# Nanobody substitutions against a Casimicrobium huifangae copper-binding protein

The target is a copper-binding protein from Casimicrobium huifangae.

Target sequence: MKLKNISPLLLALLTAAALISNSHAADDAKVADKSGKAIVSHTAIGVVKKLDAKSGSVVLAHEPVKSIDWPSMTMAFKVKNPTLFDKLTEGKKIEFVFTQQGRDYVVEAVK

Starting nanobody, numbered sequentially along the chain: DVQLVESGGGLVQPGGSLRLSCAASESISIFELMAWYRQGPGEQRELVAVIQNTVPLYYADSVKGRFTISRDNAKNMVYLLMSNLRPEDTAVYYCNRLSGGPWGQGTQVTVSS

A model of the two together, with the target as the first chain:
């Protein structure tokens, strides 16, 4: 058996490490759903631009989100928990937690 | 999950224009962040533009004023209109969700005289 002259195959990496995030996942809070799968949370800071309680959406002008390497953007999030509406006052700068749920980004908490 | 197929690349002279297309295999949520990326020879893949629904949210500084991202929700299409192209825009262009996902084959754009 000849195991001594094996070059390491290039299994290494090559990744694409296109640093999709230069942040540490340690900042993410994990929330298990009912199926037991972890849902990754992200914390962000932003200014509430518009709340639409009827459609359950909020537009936030947020600062970069380092945990997922997002630039600053003014974007819409879903708000599924209506008790958060009182904390989403237009013009207010907030710290908030969001998750990706399927194809949506959902505000889970306002700190 | 949604499959994304890029097309519309080609060889073009400096100052020229191209429109890239990204066909999605099914409808894309209006909350989904769709993005164009590019990767030049020997370079890291870089974010070029982001759109949510029909609203552009981000352009890289190197492309501001020259590129326009757009989205046609009825056709499940995302576009990148590139004008006043420069040699440094030469790259493989990729469409993806900003949150990540499998990369497609991309579409090659080559700007050369």
């Amino acid at each position: 058996m000849k195991l001594k002259n094996i070059s390491p195959l290039l299994l290494a990496l090559l990744t694409a490490a296109a640093l999709i995030s230069n942040s540490h996942a340690a900042d993410d809070a994990k929330v298990a759903d009912k199926s037991g799968k972890a849902i990754v949370s992200h914390t962000a800071i932003g200014v509430v631009k518009k709340l639409d309680a009827k459609s359950g959406s909020v537009v936030l002008a947020h600062e970069p989100v380092k945990s997922i390497d997002w630039p600053s953007m003014t974007m819409a999030f879903k708000v599924k928990n209506p008790t958060l509406f009182d904390k989403l006052t237009e013009g207010k700068k907030i710290e908030f937690v969001f998750t990706q749920q399927g194809r949506d980004y959902v505000v889970e908490a306002v700190k | 999950d949604v499959q994304l197929v890029e097309s519309g690349g080609g060889l073009v002279q400096p100052g020229g224009s191209l429109r890239l297309s990204c066909a999605a295999s099914e409808s894309i949520s209006i909350f989904e962040l769709m993005a164009w990326y590019r990767q030049g020879p020997g370079e890291q893949r870089e974010l070029v533009a982001v759109i949510q629904n029909t609203v552009p949210l981000y352009y890289a500084d190197s492309v501001k004023g020259r590129f326009t991202i757009s989205r046609d929700n009825a056709k499940n299409m995302v576009y990148l209109l590139m004008s006043n192209l420069r040699p440094e825009d030469t790259a493989v262009y990729y469409c993806n969700r900003l949150s990540g996902g499998p990369w497609g084959q991309g579409t090659q754009v080559t700007v050369s005289s």

Every structure and outcome here is a computed prediction, and none rests on a binding measurement.

## Q52Y + S99I

What do tyrosine in CDR2 and isoleucine in CDR3 do? The modelled interaction becomes much weaker than in the starting nanobody, which remains the reference. Gln52 originally hydrogen-bonds to the backbone of target Ala76, and Ser99 to target Gln100 and Tyr105. Isoleucine has no hydroxyl and tyrosine has a different reach, so those bonds may be lost, but the design cannot be placed reliably.

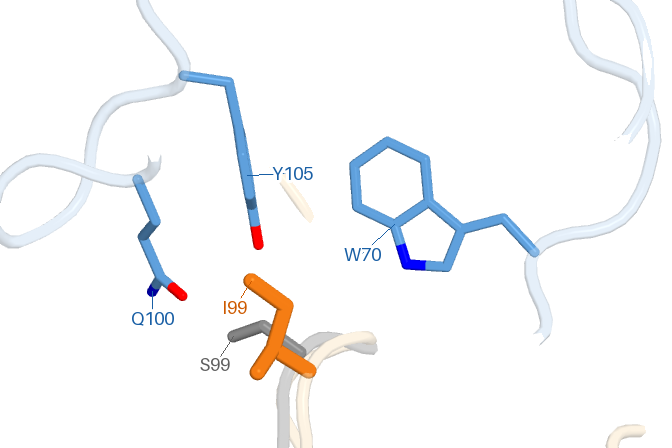
S99I overlaid on the earlier pose near target Trp70, Gln100 and Tyr105, with the old side chain gray, the new one orange and target residues blue. The close-ups each come from a single predicted structure, whose polar contacts are dashed; some don't hold up in repeat predictions, and the text doesn't count them.

## V50N + Q52M

How do asparagine and methionine fare in CDR2? They greatly weaken the modelled interaction. In the reference, Val50 rests against target Met73. Asparagine would bring a polar group to that greasy surface, while methionine lacks the amide that lets Gln52 bond to target Ala76. With no dependable pose, both explanations are inferences.

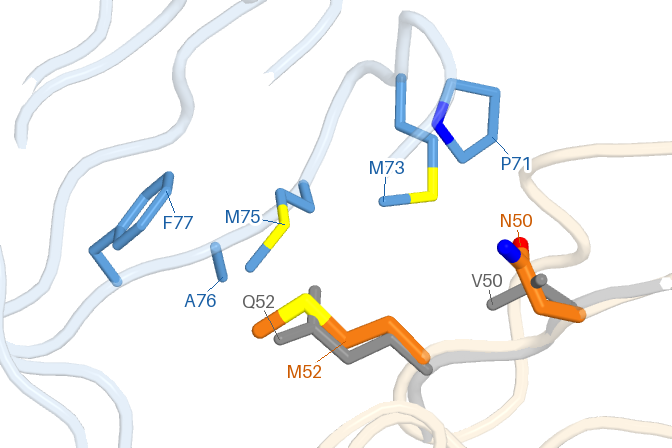
V50N + Q52M overlaid on the earlier pose near target Met73, Met75 and Ala76.

## L57Y + Y58R

What follows from changing two neighbours in CDR2? The modelled interaction is far weaker. Leu57 and Tyr58 normally cover target Pro71, Met73 and Met75. The nanobody now docks differently, with Tyr57 hydrogen-bonding to target Ser57 and Arg58 forming a salt bridge with target Asp52. These polar contacts apparently cannot make up for the original hydrophobic fit.

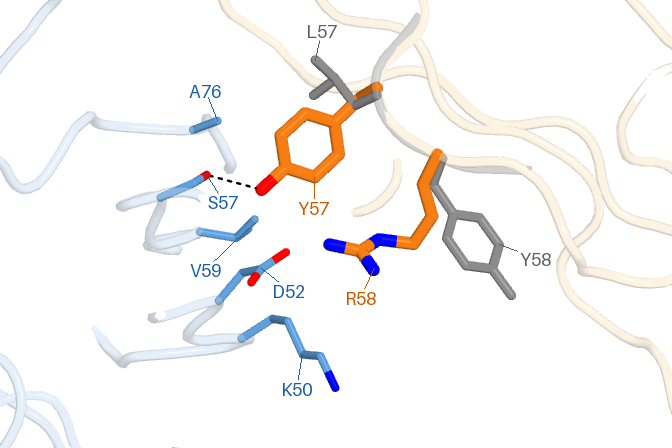
L57Y + Y58R near target Asp52, Ser57 and Val59, with the old binder overlaid on the new pose.

## F31D

And aspartate for phenylalanine in CDR1? This weakens the modelled interaction. Phe31 lies across target Ser57, Ala76 and Lys78. In a shifted pose, Asp31 pairs with Lys78 but also approaches the target's negatively charged Asp104. Repulsion and the missing ring probably outweigh the salt bridge.

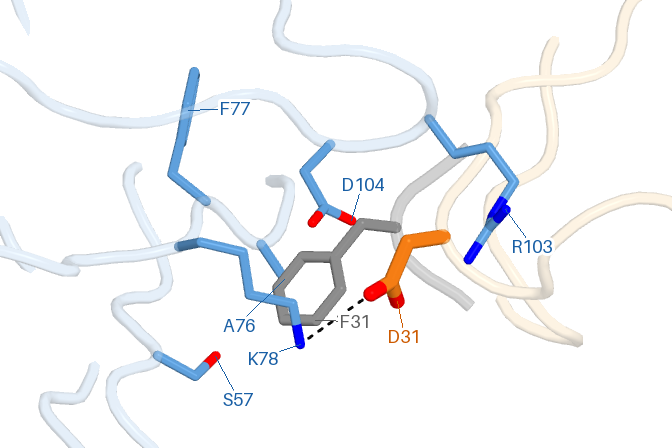
F31D near target Ser57, Ala76, Lys78 and Asp104.

## L57M + L98T

What happens when leucines in CDR2 and CDR3 are replaced? The modelled interaction gets weaker. Met57 keeps leucine's contacts with target Met73 and Met75, but the smaller, more polar Thr98 only grazes target Trp70 and Tyr105, where Leu98 sits against Trp70 and Met73. The nanobody moves, bringing Phe31 to target Asp104. Position 98 is the likelier cause, though the pair does not isolate it.

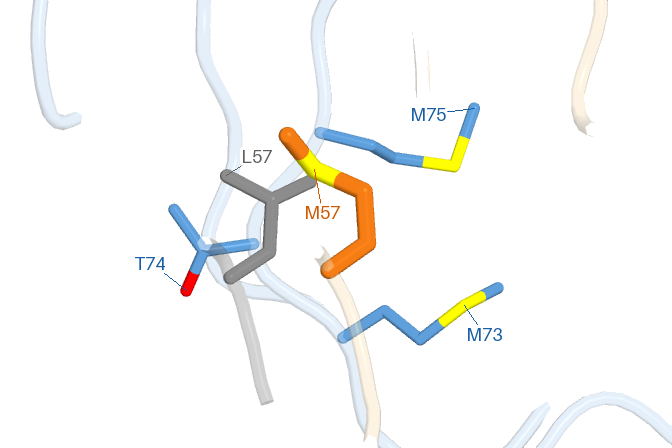
L57M near target Met73, Thr74 and Met75.

## F31R + L33Q

How does CDR1 respond to arginine and glutamine? The modelled interaction weakens sharply, and no reliable pose emerges. In the reference, Leu33 meets target Trp70, Met75 and Tyr105, a surface suited to a nonpolar side chain. Glutamine may fit it poorly, and arginine in place of Phe31 could be repelled by target Lys78.

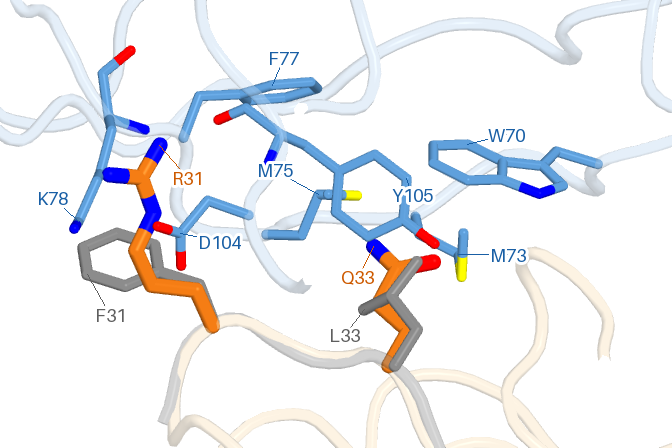
F31R + L33Q overlaid on the earlier pose near target Trp70, Met75, Lys78 and Tyr105.

## Y58R + L98I

What about arginine in CDR2 with isoleucine in CDR3? The result is a much weaker modelled interaction, with no trustworthy placement. Tyr58 and Leu98 both touch target Met73 in the reference. Arginine would put a charge on this nonpolar patch, and isoleucine branches closer to the backbone than leucine, so either could disturb the fit.

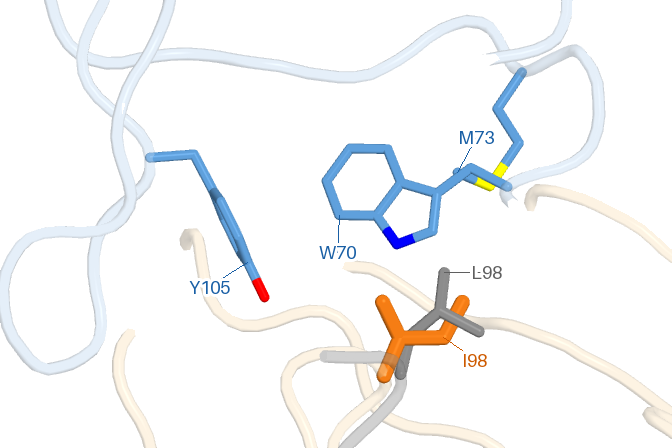
L98I overlaid on the earlier pose near target Trp70, Met73 and Tyr105.

## R97Y

What does tyrosine do at the start of CDR3? The modelled interaction gets stronger, and this design becomes the reference. Arg97 has no lasting target contact, whereas Tyr97 lies against target Arg103. An aromatic ring suits arginine's flat, charged end, and removing a positive charge nearby may also help. The gain comes despite Ser99 losing its hydrogen bond to target Gln100.

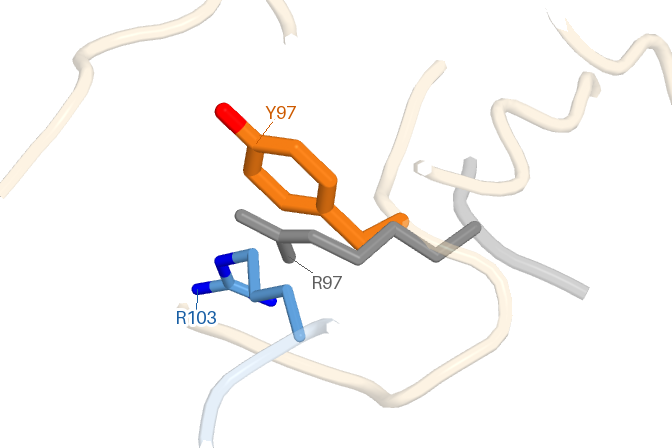
R97Y beside target Arg103.

## T54G + G101E

How does moving a glycine from CDR3 to CDR2 turn out? It strengthens the modelled interaction, and both substitutions join the reference. Neither position holds a steady target contact before or after. The nanobody settles differently, however, gaining a backbone hydrogen bond between Leu98 and target Tyr105 and a hydrogen bond from Ser99 to target Trp70. Altered loop flexibility may be responsible, but neither substitution can be credited alone.

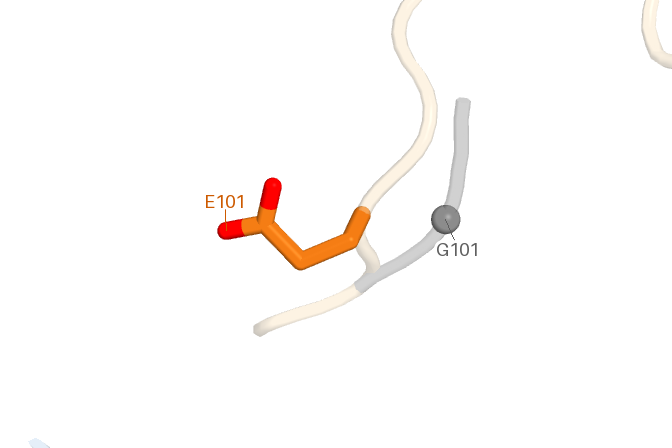
G101E, with no target residue close enough to draw.

## Y58L + L98I

What comes of leucine at 58 with isoleucine at 98? The modelled interaction is much weaker. Leu58 keeps target Pro71 and Ile98 keeps target Trp70, but both lose Met73, and Ile98 lacks the backbone bond to Tyr105. The nanobody's Val50 and Leu47 also leave Met73 and Pro71, respectively. New contacts from Ser29 and Phe31 to target Asp104 seem poor compensation.

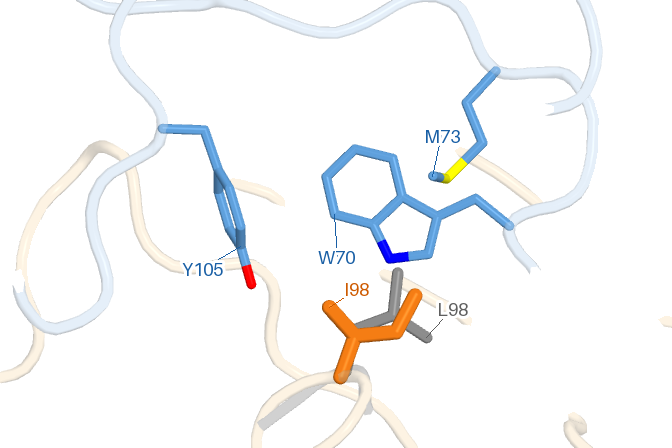
L98I near target Trp70, Met73 and Tyr105, with the old binder overlaid on the new pose.

## S27P

What is the effect of proline in CDR1? The modelled interaction is essentially unchanged, and the reference keeps serine. Ser27 makes a backbone hydrogen bond with target Arg103 in the starting nanobody but has no steady contact by this stage. Pro27 has none either, which may explain why its rigid ring is tolerated.

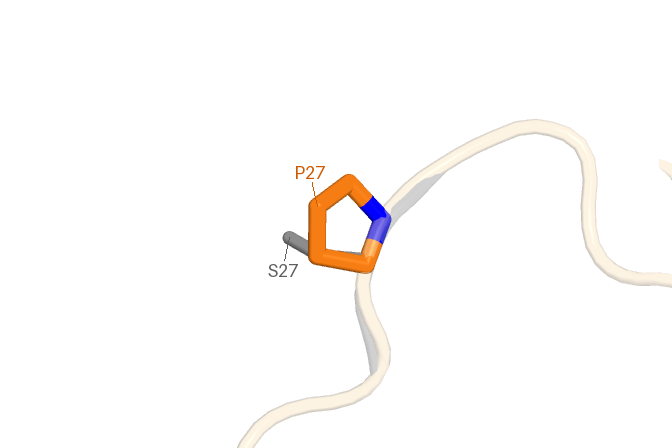
S27P with the old binder overlaid on the new pose and no target residue close enough to draw.

## L33R + L98V

How do arginine in CDR1 and valine in CDR3 compare with two leucines? They leave the modelled interaction far weaker and the pose unresolved. The leucines together cover target Trp70, Met73, Met75 and Tyr105. Arginine would probably bury a charge there, while valine has less reach.

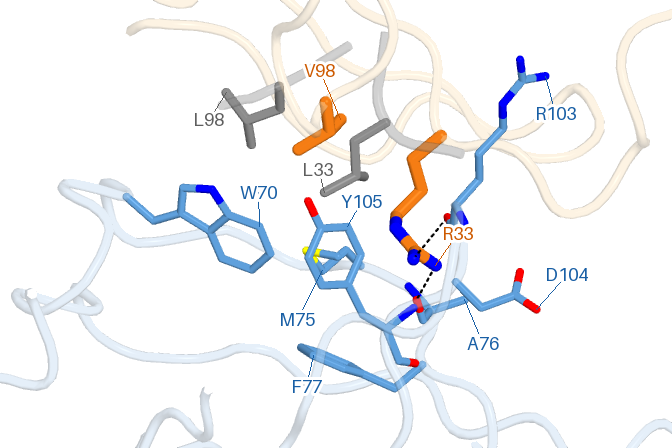
L33R + L98V near target Trp70, Met75 and Tyr105.

## E32D + P102A

What about a shorter acid in CDR1 and alanine in CDR3? The modelled interaction strengthens, and both are carried into the reference. Asp32 keeps glutamate's contact and salt bridge with target Arg103, although it sits near the like charge of target Asp104. Position 102 makes no steady contact either way, and Phe31 loses one with target Phe77. The contacts do not explain this gain.

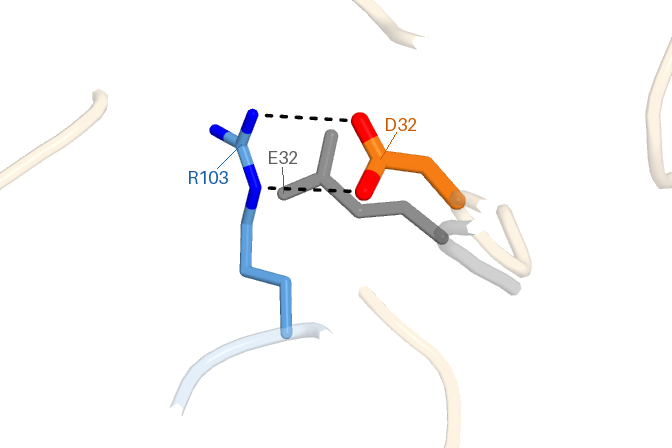
E32D beside target Arg103.

## F31L + Q52W

What happens if CDR1 gives up a ring and CDR2 gains one? A large weakening of the modelled interaction follows. Leu31 holds none of phenylalanine's contacts with target Ser57, Ala76 and Lys78. Trp52 still touches Ala76 but lacks glutamine's bond to its backbone. As the nanobody shifts, Leu98 also leaves target Met73, suggesting that hydrophobicity without the matching shape is insufficient.

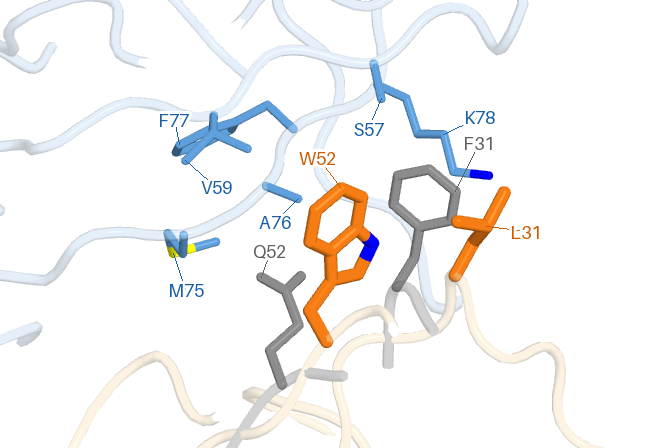
F31L + Q52W near target Ser57, Ala76 and Lys78.

## L57T

How does threonine alone fare at 57? The modelled interaction stays about level, so the reference retains leucine. Thr57 gives up target Met73 and Met75, and Val50 loses Met73 too. In the adjusted pose, the nanobody's Val55, Pro56 and Ser99 reach target Val59, Thr74 and Ile68, respectively, which may offset those losses.

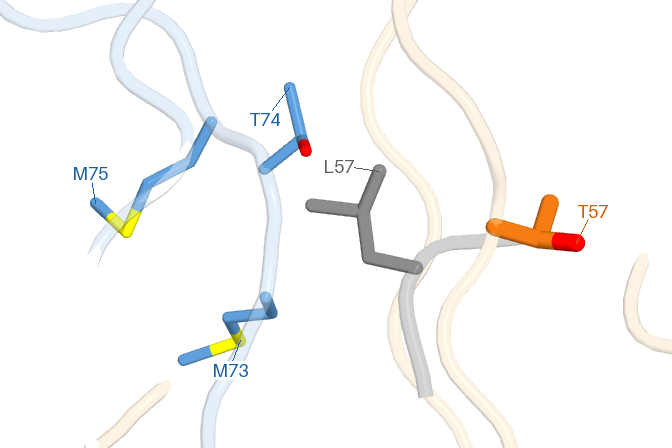
L57T near target Met73, Thr74 and Met75.

## L98Q

And glutamine alone at 98? The modelled interaction becomes much weaker. Leu98 nestles against target Trp70 and Met73 and makes a backbone bond with Tyr105. Gln98 instead lies against target Arg103 and bonds to its backbone, while the nanobody shifts and Asp32 loses its salt bridge. This single substitution points to a need for nonpolar bulk here.

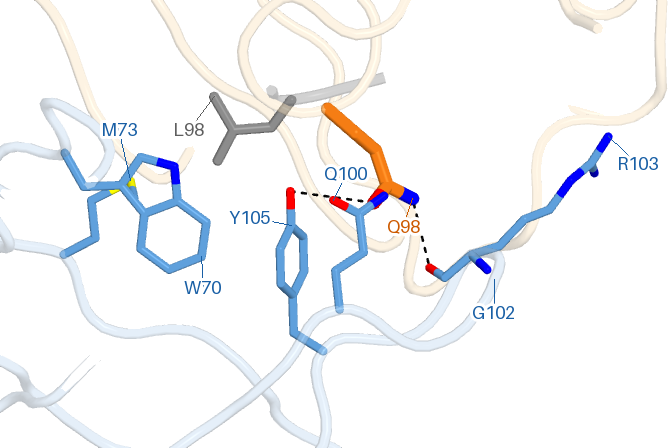
L98Q near target Trp70, Met73, Arg103 and Tyr105.

## Y97R + S99G

What follows from restoring arginine at 97 with glycine at 99? Together they greatly weaken the modelled interaction. Tyr97 both touches and hydrogen-bonds to target Arg103, whereas Arg97 brings a like charge against it. Gly99 loses serine's bond to target Trp70 and only brushes Gln100 and Tyr105. Ser27 regains its backbone bond with Arg103, but Asp32 no longer rests against that residue. Both substitutions plausibly contribute.

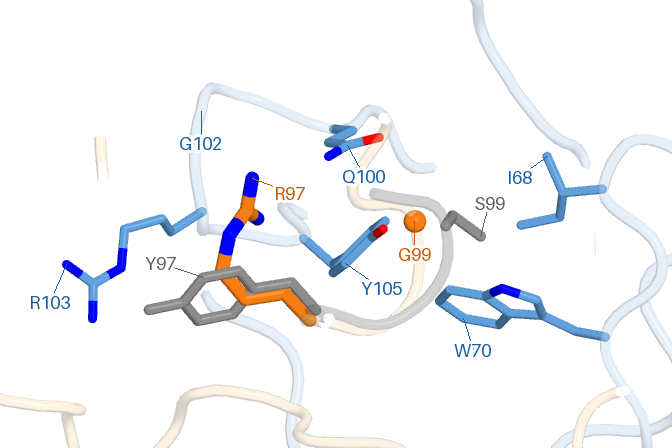
Y97R + S99G near target Trp70, Gln100, Arg103 and Tyr105.

## S27Y + Y58V

What does adding tyrosine to CDR1 while removing one from CDR2 do? The modelled interaction comes out weaker. Tyr27, like serine in this reference, only skims target Arg103, and Val58 still touches target Pro71 and Met73. Valine may cover them less fully than tyrosine, but the unchanged partners leave the cause uncertain.

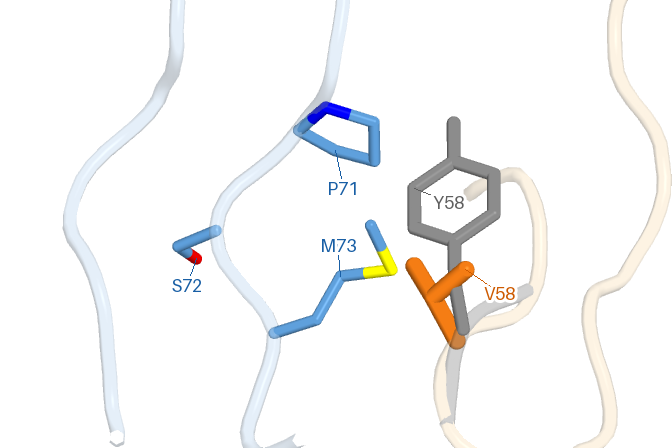
Y58V near target Pro71, Ser72 and Met73.

## L33A + L98I

How does alanine in CDR1 combine with isoleucine in CDR3? The pair weakens the modelled interaction. Ala33 scarcely reaches target Met75 and Tyr105, which Leu33 covers, while Ile98 keeps leucine's contacts and adds side-chain contact with Tyr105. Despite a few new contacts elsewhere, Phe31 leaves target Ala76 and Tyr97 loses its bond to target Arg103. The gap at 33 is a plausible cause.

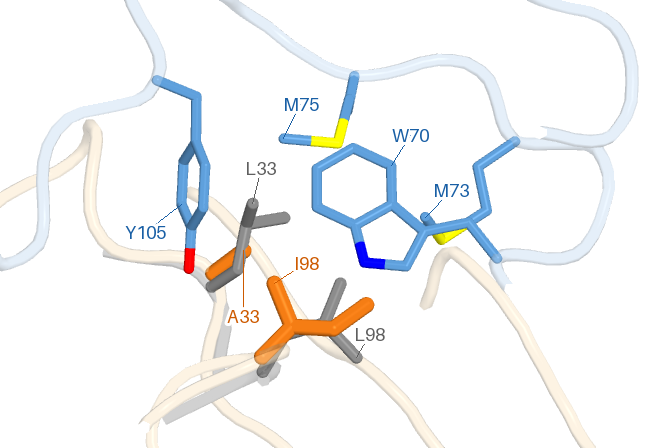
L33A + L98I near target Trp70, Met73, Met75 and Tyr105.

## E32D + T54G + R97Y + G101E + P102A

The best design carries these five substitutions. Its modelled interaction is much stronger than the starting nanobody's, and its interface is predicted with confidence.

Final sequence: DVQLVESGGGLVQPGGSLRLSCAASESISIFDLMAWYRQGPGEQRELVAVIQNGVPLYYADSVKGRFTISRDNAKNMVYLLMSNLRPEDTAVYYCNYLSGEAWGQGTQVTVSS

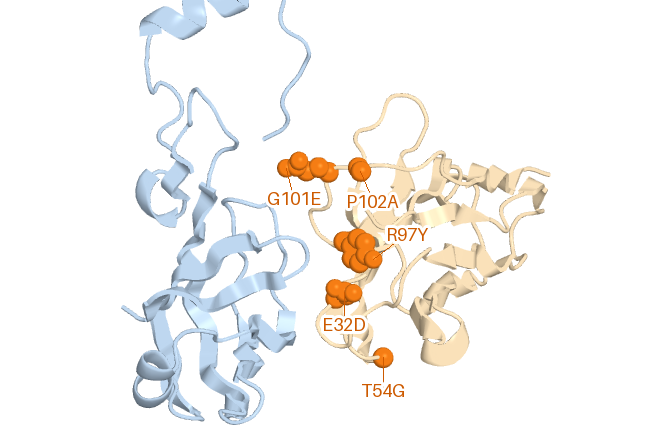
The final complex, with the target pale blue, the binder pale orange and side chains that differ from the start as orange spheres.

## What this target wants from a binder

The predictions favor hydrophobic cover over target Trp70, Pro71, Met73, Met75 and Tyr105, supplied by the nanobody's Leu33, Leu47, Val50, Leu57, Tyr58 and Leu98. The clearest case is leucine at 98, whereas position 57 also tolerates threonine. Support for Leu33, Val50 and Tyr58 comes from paired substitutions, and Leu47 is untested.

Around that patch, they favor an aromatic ring at binder position 31 beside target Ala76 and Lys78, glutamine at 52 for the Ala76 backbone, and serine at 99 for Trp70. Target Arg103 is best served by tyrosine at 97 and an acid at 32. Gly54, Glu101 and Ala102 accompany predicted gains without steady contacts of their own.

The predictions argue against charged or strongly polar side chains at 33, 58 and 98, a positive charge at 97, and trading a well-fitted nonpolar contact for a salt bridge.